# Mutational analysis of an antibody Fv against a bacterial cupin domain

The target was a bacterial cupin type-2 domain-containing protein. Its site consisted mainly of β-strands and connecting loops, together with a short helical stretch near the C-terminus.

Target sequence: MATAELVRWDTVPLETVNPMMQRRIITGELMTLARIWFKDGFLVPRHSHHNEQITQVVAGVMRFSFGADGADVRDVGPGEVVVIPANLPHEALCIGDVEEIDMWAPRRDDWLNKSDTYLRG

Starting antibody Fv: VH: EVQLVQSGAEVKKPGESLKISCKGSGYNSKSSSIGWVRQMPGKGLEWMGYIVPEYGQIRYSEKFKVQVTISADKSISTAYLQWSSLKASDTAMYYCARRPYYVRSRGQYDVWGQGTLVTVSS VL: DIVMTQTPLSLSVTPGQPASISCRSSQSLVYIGRNHYLHWYLQKPGQSPQLLIYEASNRASGVPDRFSGSGSGTDFTLKISRVEAEDVGVYYCMQTFSRPFTFGQGTKVEIK

Predicted complex (target, then binder):
Amino acid sequence: MATAELVRWDTVPLETVNPMMQRRIITGELMTLARIWFKDGFLVPRHSHHNEQITQVVAGVMRFSFGADGADVRDVGPGEVVVIPANLPHEALCIGDVEEIDMWAPRRDDWLNKSDTYLRG
Amino acid sequence: EVQLVQSGAEVKKPGESLKISCKGSGYNSKSSSIGWVRQMPGKGLEWMGYIVPEYGQIRYSEKFKVQVTISADKSISTAYLQWSSLKASDTAMYYCARRPYYVRSRGQYDVWGQGTLVTVSS
Amino acid sequence: DIVMTQTPLSLSVTPGQPASISCRSSQSLVYIGRNHYLHWYLQKPGQSPQLLIYEASNRASGVPDRFSGSGSGTDFTLKISRVEAEDVGVYYCMQTFSRPFTFGQGTKVEIK
Repeated sequence: MATAELVRWDTVPLETVNPMMQRRIITGELMTLARIWFKDGFLVPRHSHHNEQITQVVAGVMRFSFGADGADVRDVGPGEVVVIPANLPHEALCIGDVEEIDMWAPRRDDWLNKSDTYLRG
Repeated sequence: EVQLVQSGAEVKKPGESLKISCKGSGYNSKSSSIGWVRQMPGKGLEWMGYIVPEYGQIRYSEKFKVQVTISADKSISTAYLQWSSLKASDTAMYYCARRPYYVRSRGQYDVWGQGTLVTVSS
Repeated sequence: DIVMTQTPLSLSVTPGQPASISCRSSQSLVYIGRNHYLHWYLQKPGQSPQLLIYEASNRASGVPDRFSGSGSGTDFTLKISRVEAEDVGVYYCMQTFSRPFTFGQGTKVEIK
């Protein structure tokens, strides 16, 4: 029988993905939810994934470049949300230290299996 | 062309307040931060902190966090470094510098102001 | 804090001869195979610092090609293939990988 699960963020392991990126990840059966902290100047390398992504910026600014040529540039600041369709290539440059909340559907199995090599050294 | 012009030299006594300025031109404020660097007489360079003027984010070196206040007025493209109560040990040259946020040009201080000499003597 | 250690601290060079300055960081300045948050500056006598090399190996605009940078991880080198009189001053390496950003102690280059 499936039951609701209450989770406190402070009980979720803080993972240092690389020296400029930390995250806390909650994964359900269908979705992934993450809080992510980036240090000033970090570049999330250009990538794509089959998951639809919704990103809310809490602090700092994420400068996204979308599409194969990167021509669609959007700054996403505190209180703003961007919806990133499945398979849309993107990269993001952090202007200042950034905190964001991200959601994906389907869930990020590459994060569960630690196969997210575009973030790891 | 990016330029940073700092306010003139200051001679002060211990206990006095001071605010020095760094006026910028020729750069996209959304793609830059302004840092402050101290050089004590005859010594090397010390990073004090930065501000992202467009968004107001400020970060300090812990050494300087309680000694100075960094601020900016983006309407006039000016960053500030401020002391509420100067000490003789604050005697130094103070530089401002711009750091860009472009994919291929990030992390470095590529343009520097001319410096502001602050002399604090009793 | 990341400690940046330069060697030598002073260098006296005959004009036209090569010079080499080493900078070692207490932690790696590289992640994800990306370039290096290590930069080189020259402070000529009486002047502000000026950017020479950014991201370990890229010359800043207007910097002569006799200046080159190399290295990765924790070990970085600035080379001047033929020192000229205008190259006199103090050379600093700087990391912008982790706050607080830090400089090396400086290397004073003089003509002998």

All structures and binding changes described here were predicted by computation, and none was observed experimentally. Residues are numbered sequentially along each chain, not by an antibody convention. Each step was compared with the parent, the best design up to that point.

## 1. Heavy-chain Q57I+Y101R

The heavy-chain pair Q57I+Y101R ranked far worse than the parent. In CDR-H2, Q57 had lain against target G96 and D97, hydrogen-bonding to the latter's backbone. In CDR-H3, Y101 had hydrogen-bonded to target D40 and rested on I95. The variant could not be placed reliably, leaving each mutation's share unknown.

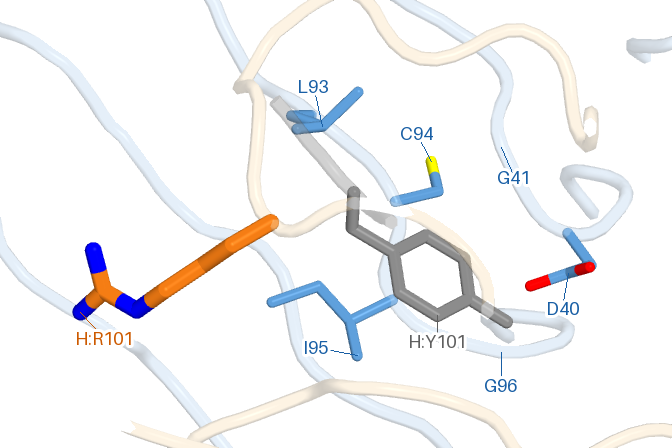
Heavy-chain Y101R laid onto the parent's pose near target D40 and I95, with the old side chain gray, the new one orange and target residues blue. Here and below, any dashes link polar atoms that lie close in one sampled model; the text goes by what most predictions agree on, which may be fewer bonds.

## 2. Heavy-chain Y50S

Heavy-chain Y50S had a strongly negative predicted effect. This CDR-H2 tyrosine had packed against target D40, and no dependable complex was obtained without it. Serine was probably too small to replace the ring's support.

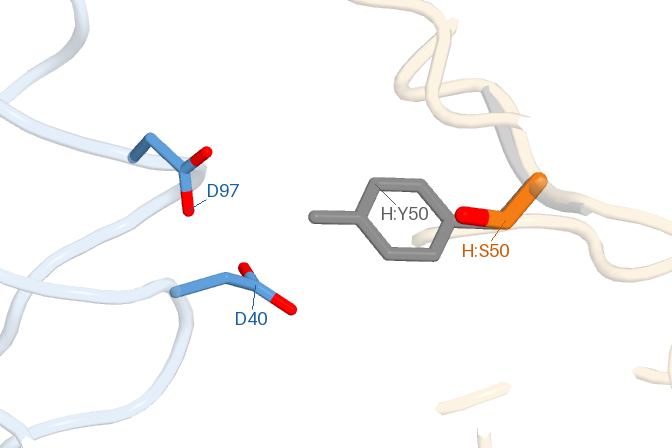
Heavy-chain Y50S superimposed on the parent's pose, beside target D40 and D97.

## 3. Light-chain I32F

Light-chain I32F ranked about the same and was not kept. The CDR-L1 isoleucine had only grazed the target, whereas phenylalanine packed against target P45 and Y118 through G121. Extra contact with this terminal stretch apparently offered little.

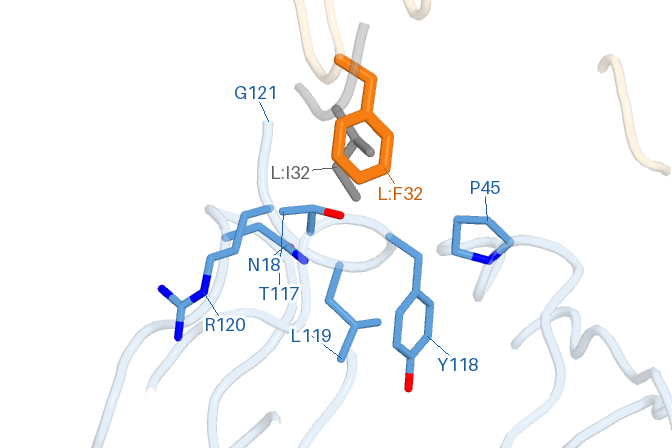
Light-chain I32F with target P45 and Y118 through G121.

## 4. Light-chain I32L

The predicted effect of light-chain I32L was neutral, and isoleucine stayed. Leucine, similar in size and hydrophobicity, merely brushed target P45 and the C-terminal stretch, exchanging one set of marginal contacts for another.

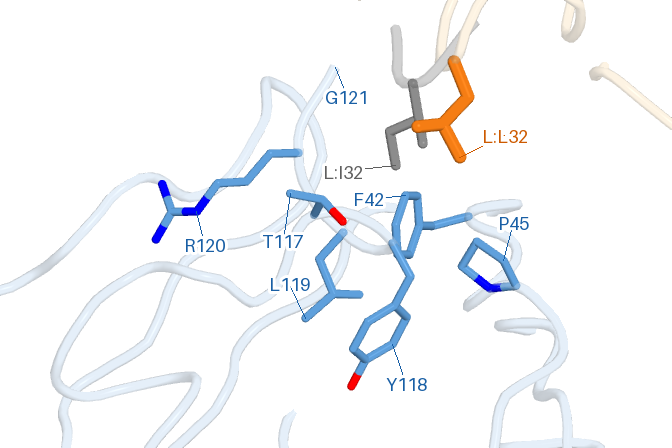
Light-chain I32L near target P45, Y118 and R120.

## 5. Heavy-chain Y101R+V103D

With heavy-chain Y101R+V103D, the design ranked far worse. In CDR-H3, Y101 had engaged target D40 and I95, and V103 had touched target L43. The variant had no trustworthy pose, but both mutations plausibly put charge against nonpolar surface. Y101R was shared with step 1, although neither step isolated it.

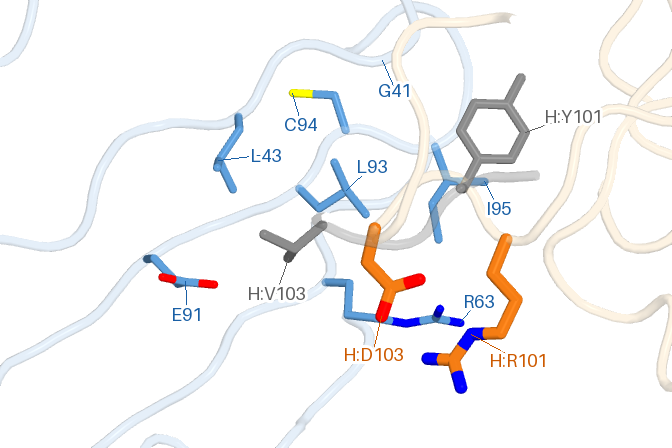
Heavy-chain Y101R+V103D overlaid on the parent's pose, with target L43, L93 and I95.

## 6. Heavy-chain Q57I+V103F

Heavy-chain Q57I+V103F ranked far better and became the parent. I57 gave up the hydrogen bond to target D97 and packed against I95 and G96. Where V103 had reached only target L43, F103 also met R63, S65, V73, E91, A92 and L93.

Elsewhere, heavy-chain V52 and Y55 gained contacts with target I95 and D75, respectively, and heavy-chain R104 formed a salt bridge with target E91. Light-chain Y31 lost contact with target P19. Broader nonpolar coverage of the strands probably explained the gain, which belonged to the two mutations jointly.

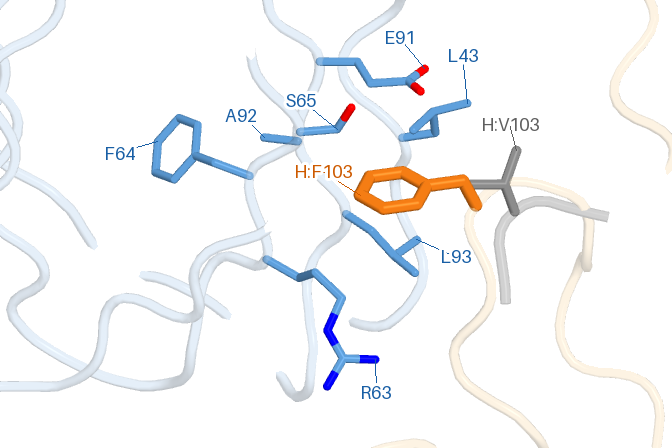
Heavy-chain V103F among target L43, R63, S65, E91 and L93.

## 7. Heavy-chain I57V+R104G

For heavy-chain I57V+R104G, the predicted effect was strongly negative. The shorter valine lost target I95 and scarcely reached G96, while glycine removed the CDR-H3 salt bridge to target E91. Light-chain Y31 also lost its hydrogen bond to target N18. Poorer packing and a more flexible loop could both have contributed.

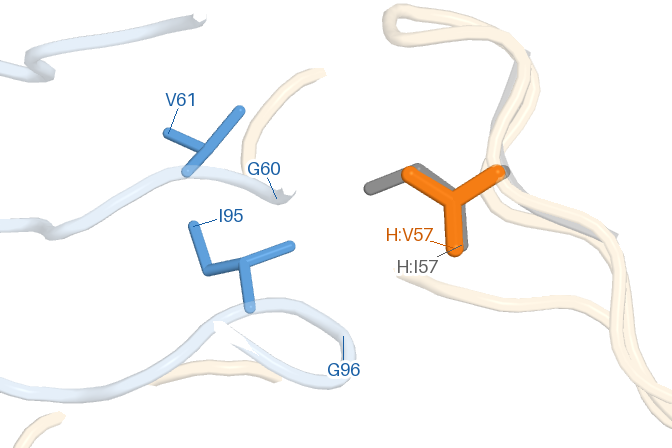
Heavy-chain I57V beside target I95 and G96.

## 8. Heavy-chain Y102A+R106K

Heavy-chain Y102A+R106K left the ranking essentially unchanged and was not retained. In CDR-H3, alanine skimmed target L93 as tyrosine had, suggesting that the ring was dispensable, and lysine loosened the contact with target L43. Light-chain Y31 gained target M20, while hydrogen bonds to target R63 and N18 disappeared without evident net cost.

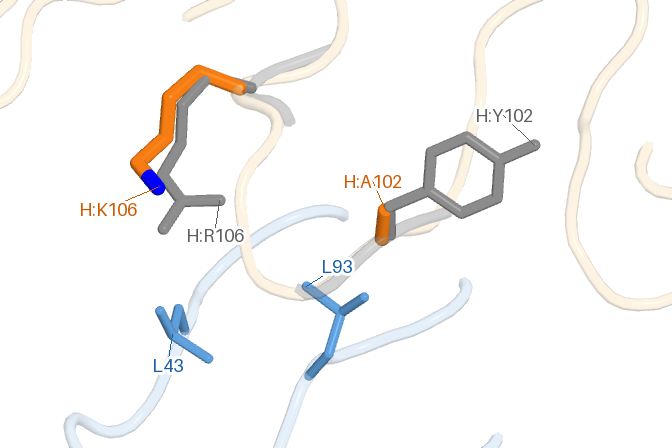
Heavy-chain Y102A+R106K with target L43 and L93.

## 9. Heavy-chain S31G + light-chain Y31W

Combining heavy-chain S31G with light-chain Y31W gave a design that ranked far worse. The CDR-H1 serine had hydrogen-bonded to target R63, and the CDR-L1 tyrosine had hydrogen-bonded to target N18 while lying against F42. Glycine lacks the hydroxyl and tryptophan may have been too bulky, but no reliable pose was available to distinguish these explanations.

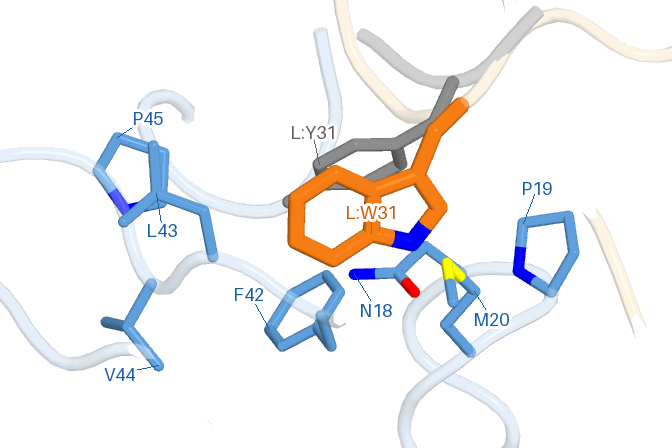
Light-chain Y31W placed on the parent's pose, near target N18, M20 and F42.

## 10. Light-chain Y31V+I32N

Light-chain Y31V+I32N ranked level with the parent and was set aside. Valine lost the hydrogen bond to target N18 but packed against N18, M20 and F42. Asparagine replaced packing on target G121 with glancing contacts. Light-chain Y37 gained a hydrogen bond to the target G41 backbone, and heavy-chain F103 reached target F64, so gains and losses may have cancelled.

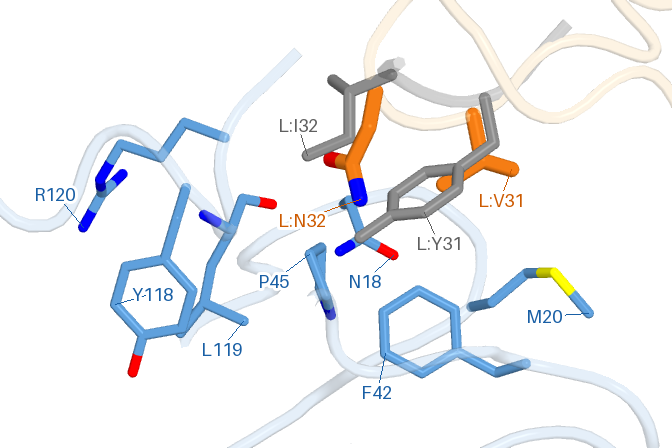
Light-chain Y31V+I32N with target N18, M20, F42 and P45.

## 11. Heavy-chain S31D + light-chain N35F

The predicted effect of heavy-chain S31D + light-chain N35F was positive, and both were carried forward. Aspartate turned the hydrogen bond with target R63 into a salt bridge. In CDR-L1, phenylalanine settled against target L43 and P45, where asparagine had made no lasting contact. The light-chain Y31 hydrogen bond moved from target N18 to the L43 backbone. Charge pairing, hydrophobic burial or both could have supplied the benefit.

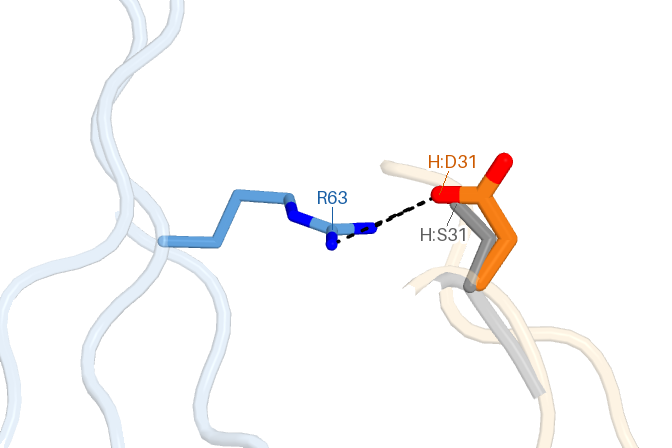
Heavy-chain S31D beside target R63.

## 12. Light-chain Y31V

On its own, light-chain Y31V ranked better and gave the next parent. Valine surrendered the hydrogen bond to target L43 but added M20 to the contacts with N18 and F42. Light-chain I32 gained packing on target N18 and P45, and light-chain Y37 hydrogen-bonded to target G41, although heavy-chain R59 lost its salt bridge to target D97.

The smaller residue may have let CDR-L1 sit closer. In step 10, the accompanying I32N or the different parent might have masked this benefit.

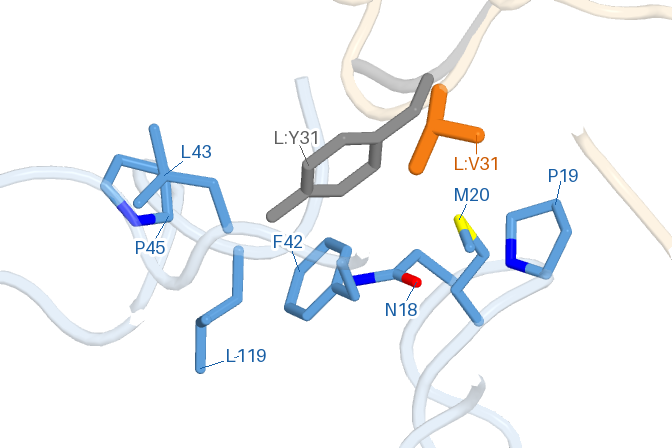
Light-chain Y31V among target N18, M20, F42 and L43.

## 13. Heavy-chain F103E + light-chain S98E

Heavy-chain F103E + light-chain S98E ranked worse. The ring's broad packing gave way to a negative charge near target E91, and heavy-chain Y101 and Y55 lost target D40 and I95, respectively. In light-chain CDR-L3, E98 converted a hydrogen bond with target K39 into a salt bridge, and R99 paired with target D40. Lost packing and repulsion seemingly outweighed these additions.

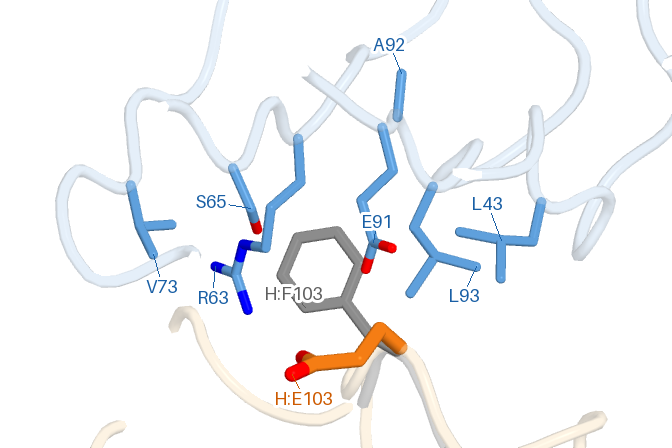
Heavy-chain F103E with target R63, E91 and L93.

## 14. Heavy-chain R99H + light-chain V31L

A negative effect was predicted for heavy-chain R99H + light-chain V31L. Histidine, shorter and mostly uncharged, lost the CDR-H3 salt bridge to target D40, and heavy-chain Y101 stopped packing there. Leucine added target P19, but light-chain I32 lost target N18 and P45, perhaps through crowding. The restored bridge from heavy-chain R59 to target D97 evidently did not compensate.

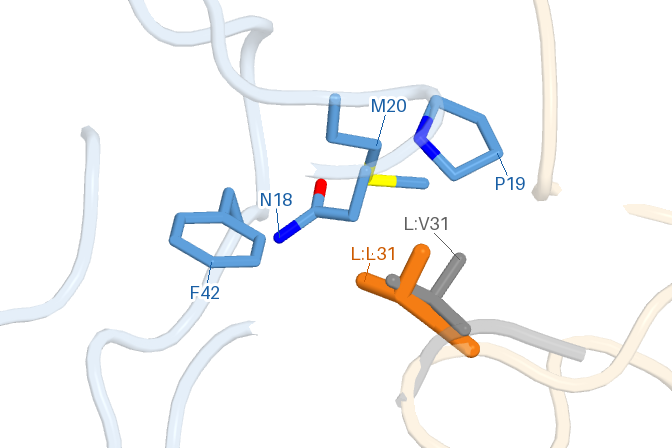
Light-chain V31L near target N18, P19, M20 and F42.

## 15. Heavy-chain R104K

Heavy-chain R104K made no appreciable difference to the ranking, and arginine remained. Lysine kept the positive charge but not the salt bridge to target E91, suggesting that this bridge mattered little. The loss in step 7 therefore more likely reflected the shortened heavy-chain residue 57 or glycine's flexibility.

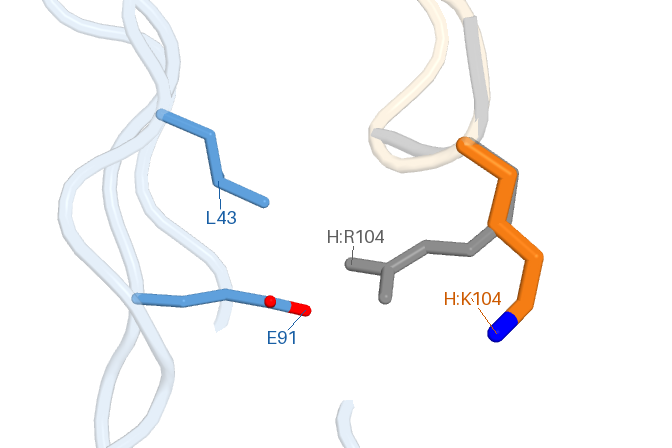
Heavy-chain R104K with target L43 and E91.

## 16. Heavy-chain R106P + light-chain I32N

The variant heavy-chain R106P + light-chain I32N ranked far worse. Proline lost arginine's packing on target L43 and hardly reached G41. Asparagine retained target L119 but lost N18, F42, P45, R120 and G121. Because I32N had been tolerated in step 10, distortion of CDR-H3 by proline was a plausible cause, although the isoleucine now had more contacts to lose.

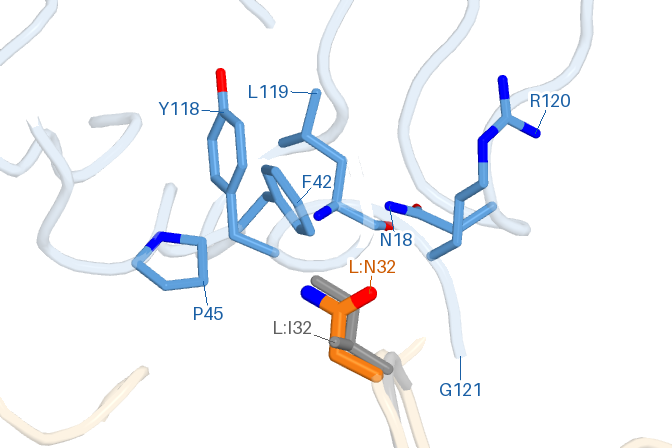
Light-chain I32N near target N18, F42, P45 and L119.

## 17. Light-chain Y37F

Light-chain Y37F had a neutral predicted effect and was not adopted. The CDR-L1 ring still rested on target M20 but lost its hydrogen bond to the G41 backbone, while light-chain F35 gained target F42. Either the hydroxyl contributed little or the new packing offset its removal.

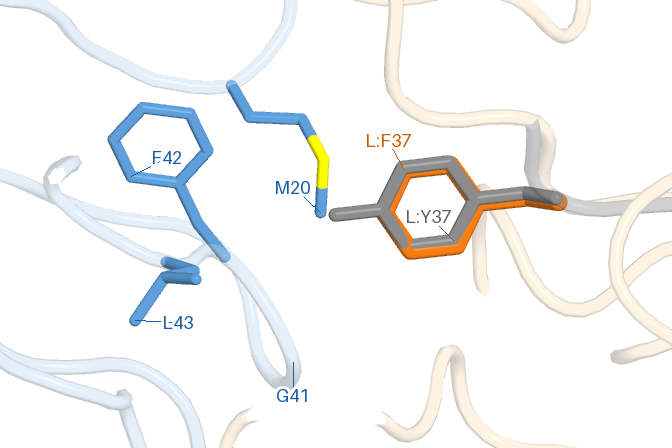
Light-chain Y37F beside target M20, G41 and F42.

## The resulting design and the target's preferences

The best design came from step 12 and ranked far better than the start. It carried heavy-chain S31D+Q57I+V103F and light-chain Y31V+N35F.

Final sequence: VH: EVQLVQSGAEVKKPGESLKISCKGSGYNSKDSSIGWVRQMPGKGLEWMGYIVPEYGIIRYSEKFKVQVTISADKSISTAYLQWSSLKASDTAMYYCARRPYYFRSRGQYDVWGQGTLVTVSS VL: DIVMTQTPLSLSVTPGQPASISCRSSQSLVVIGRFHYLHWYLQKPGQSPQLLIYEASNRASGVPDRFSGSGSGTDFTLKISRVEAEDVGVYYCMQTFSRPFTFGQGTKVEIK

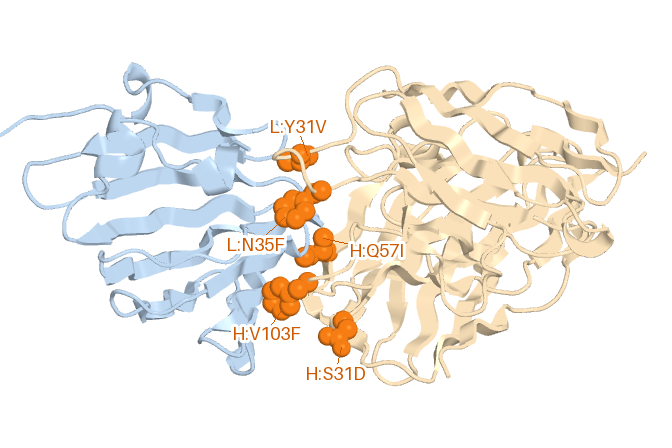
The final complex, with the target pale blue, the binder pale orange and side chains differing from the start as orange spheres.

The predictions favored hydrophobic coverage of the target's strands and adjoining loops. In the heavy chain, this meant an aromatic ring at 103 over target L43, R63 and L93, and isoleucine at 57 against target I95. In the light chain, it meant a compact valine at 31 against target M20 and F42, with phenylalanine at 35 over target L43 and P45. The favored polar partners were heavy-chain D31 for target R63, and heavy-chain Y50, R99 and Y101 for target D40. Of these preferences, only heavy-chain Y50 and light-chain V31 were isolated by single mutations.

The predictions disfavored serine at heavy-chain 50 and, within paired mutations, acids at heavy-chain 103, arginine at 101, histidine at 99, and glycine at 104 or proline at 106. Pairs placing leucine or tryptophan at light-chain 31 also ranked worse. Extra bulk at light-chain 32, the light-chain Y37 hydroxyl and the salt bridge to target E91 appeared to make little difference to predicted binding.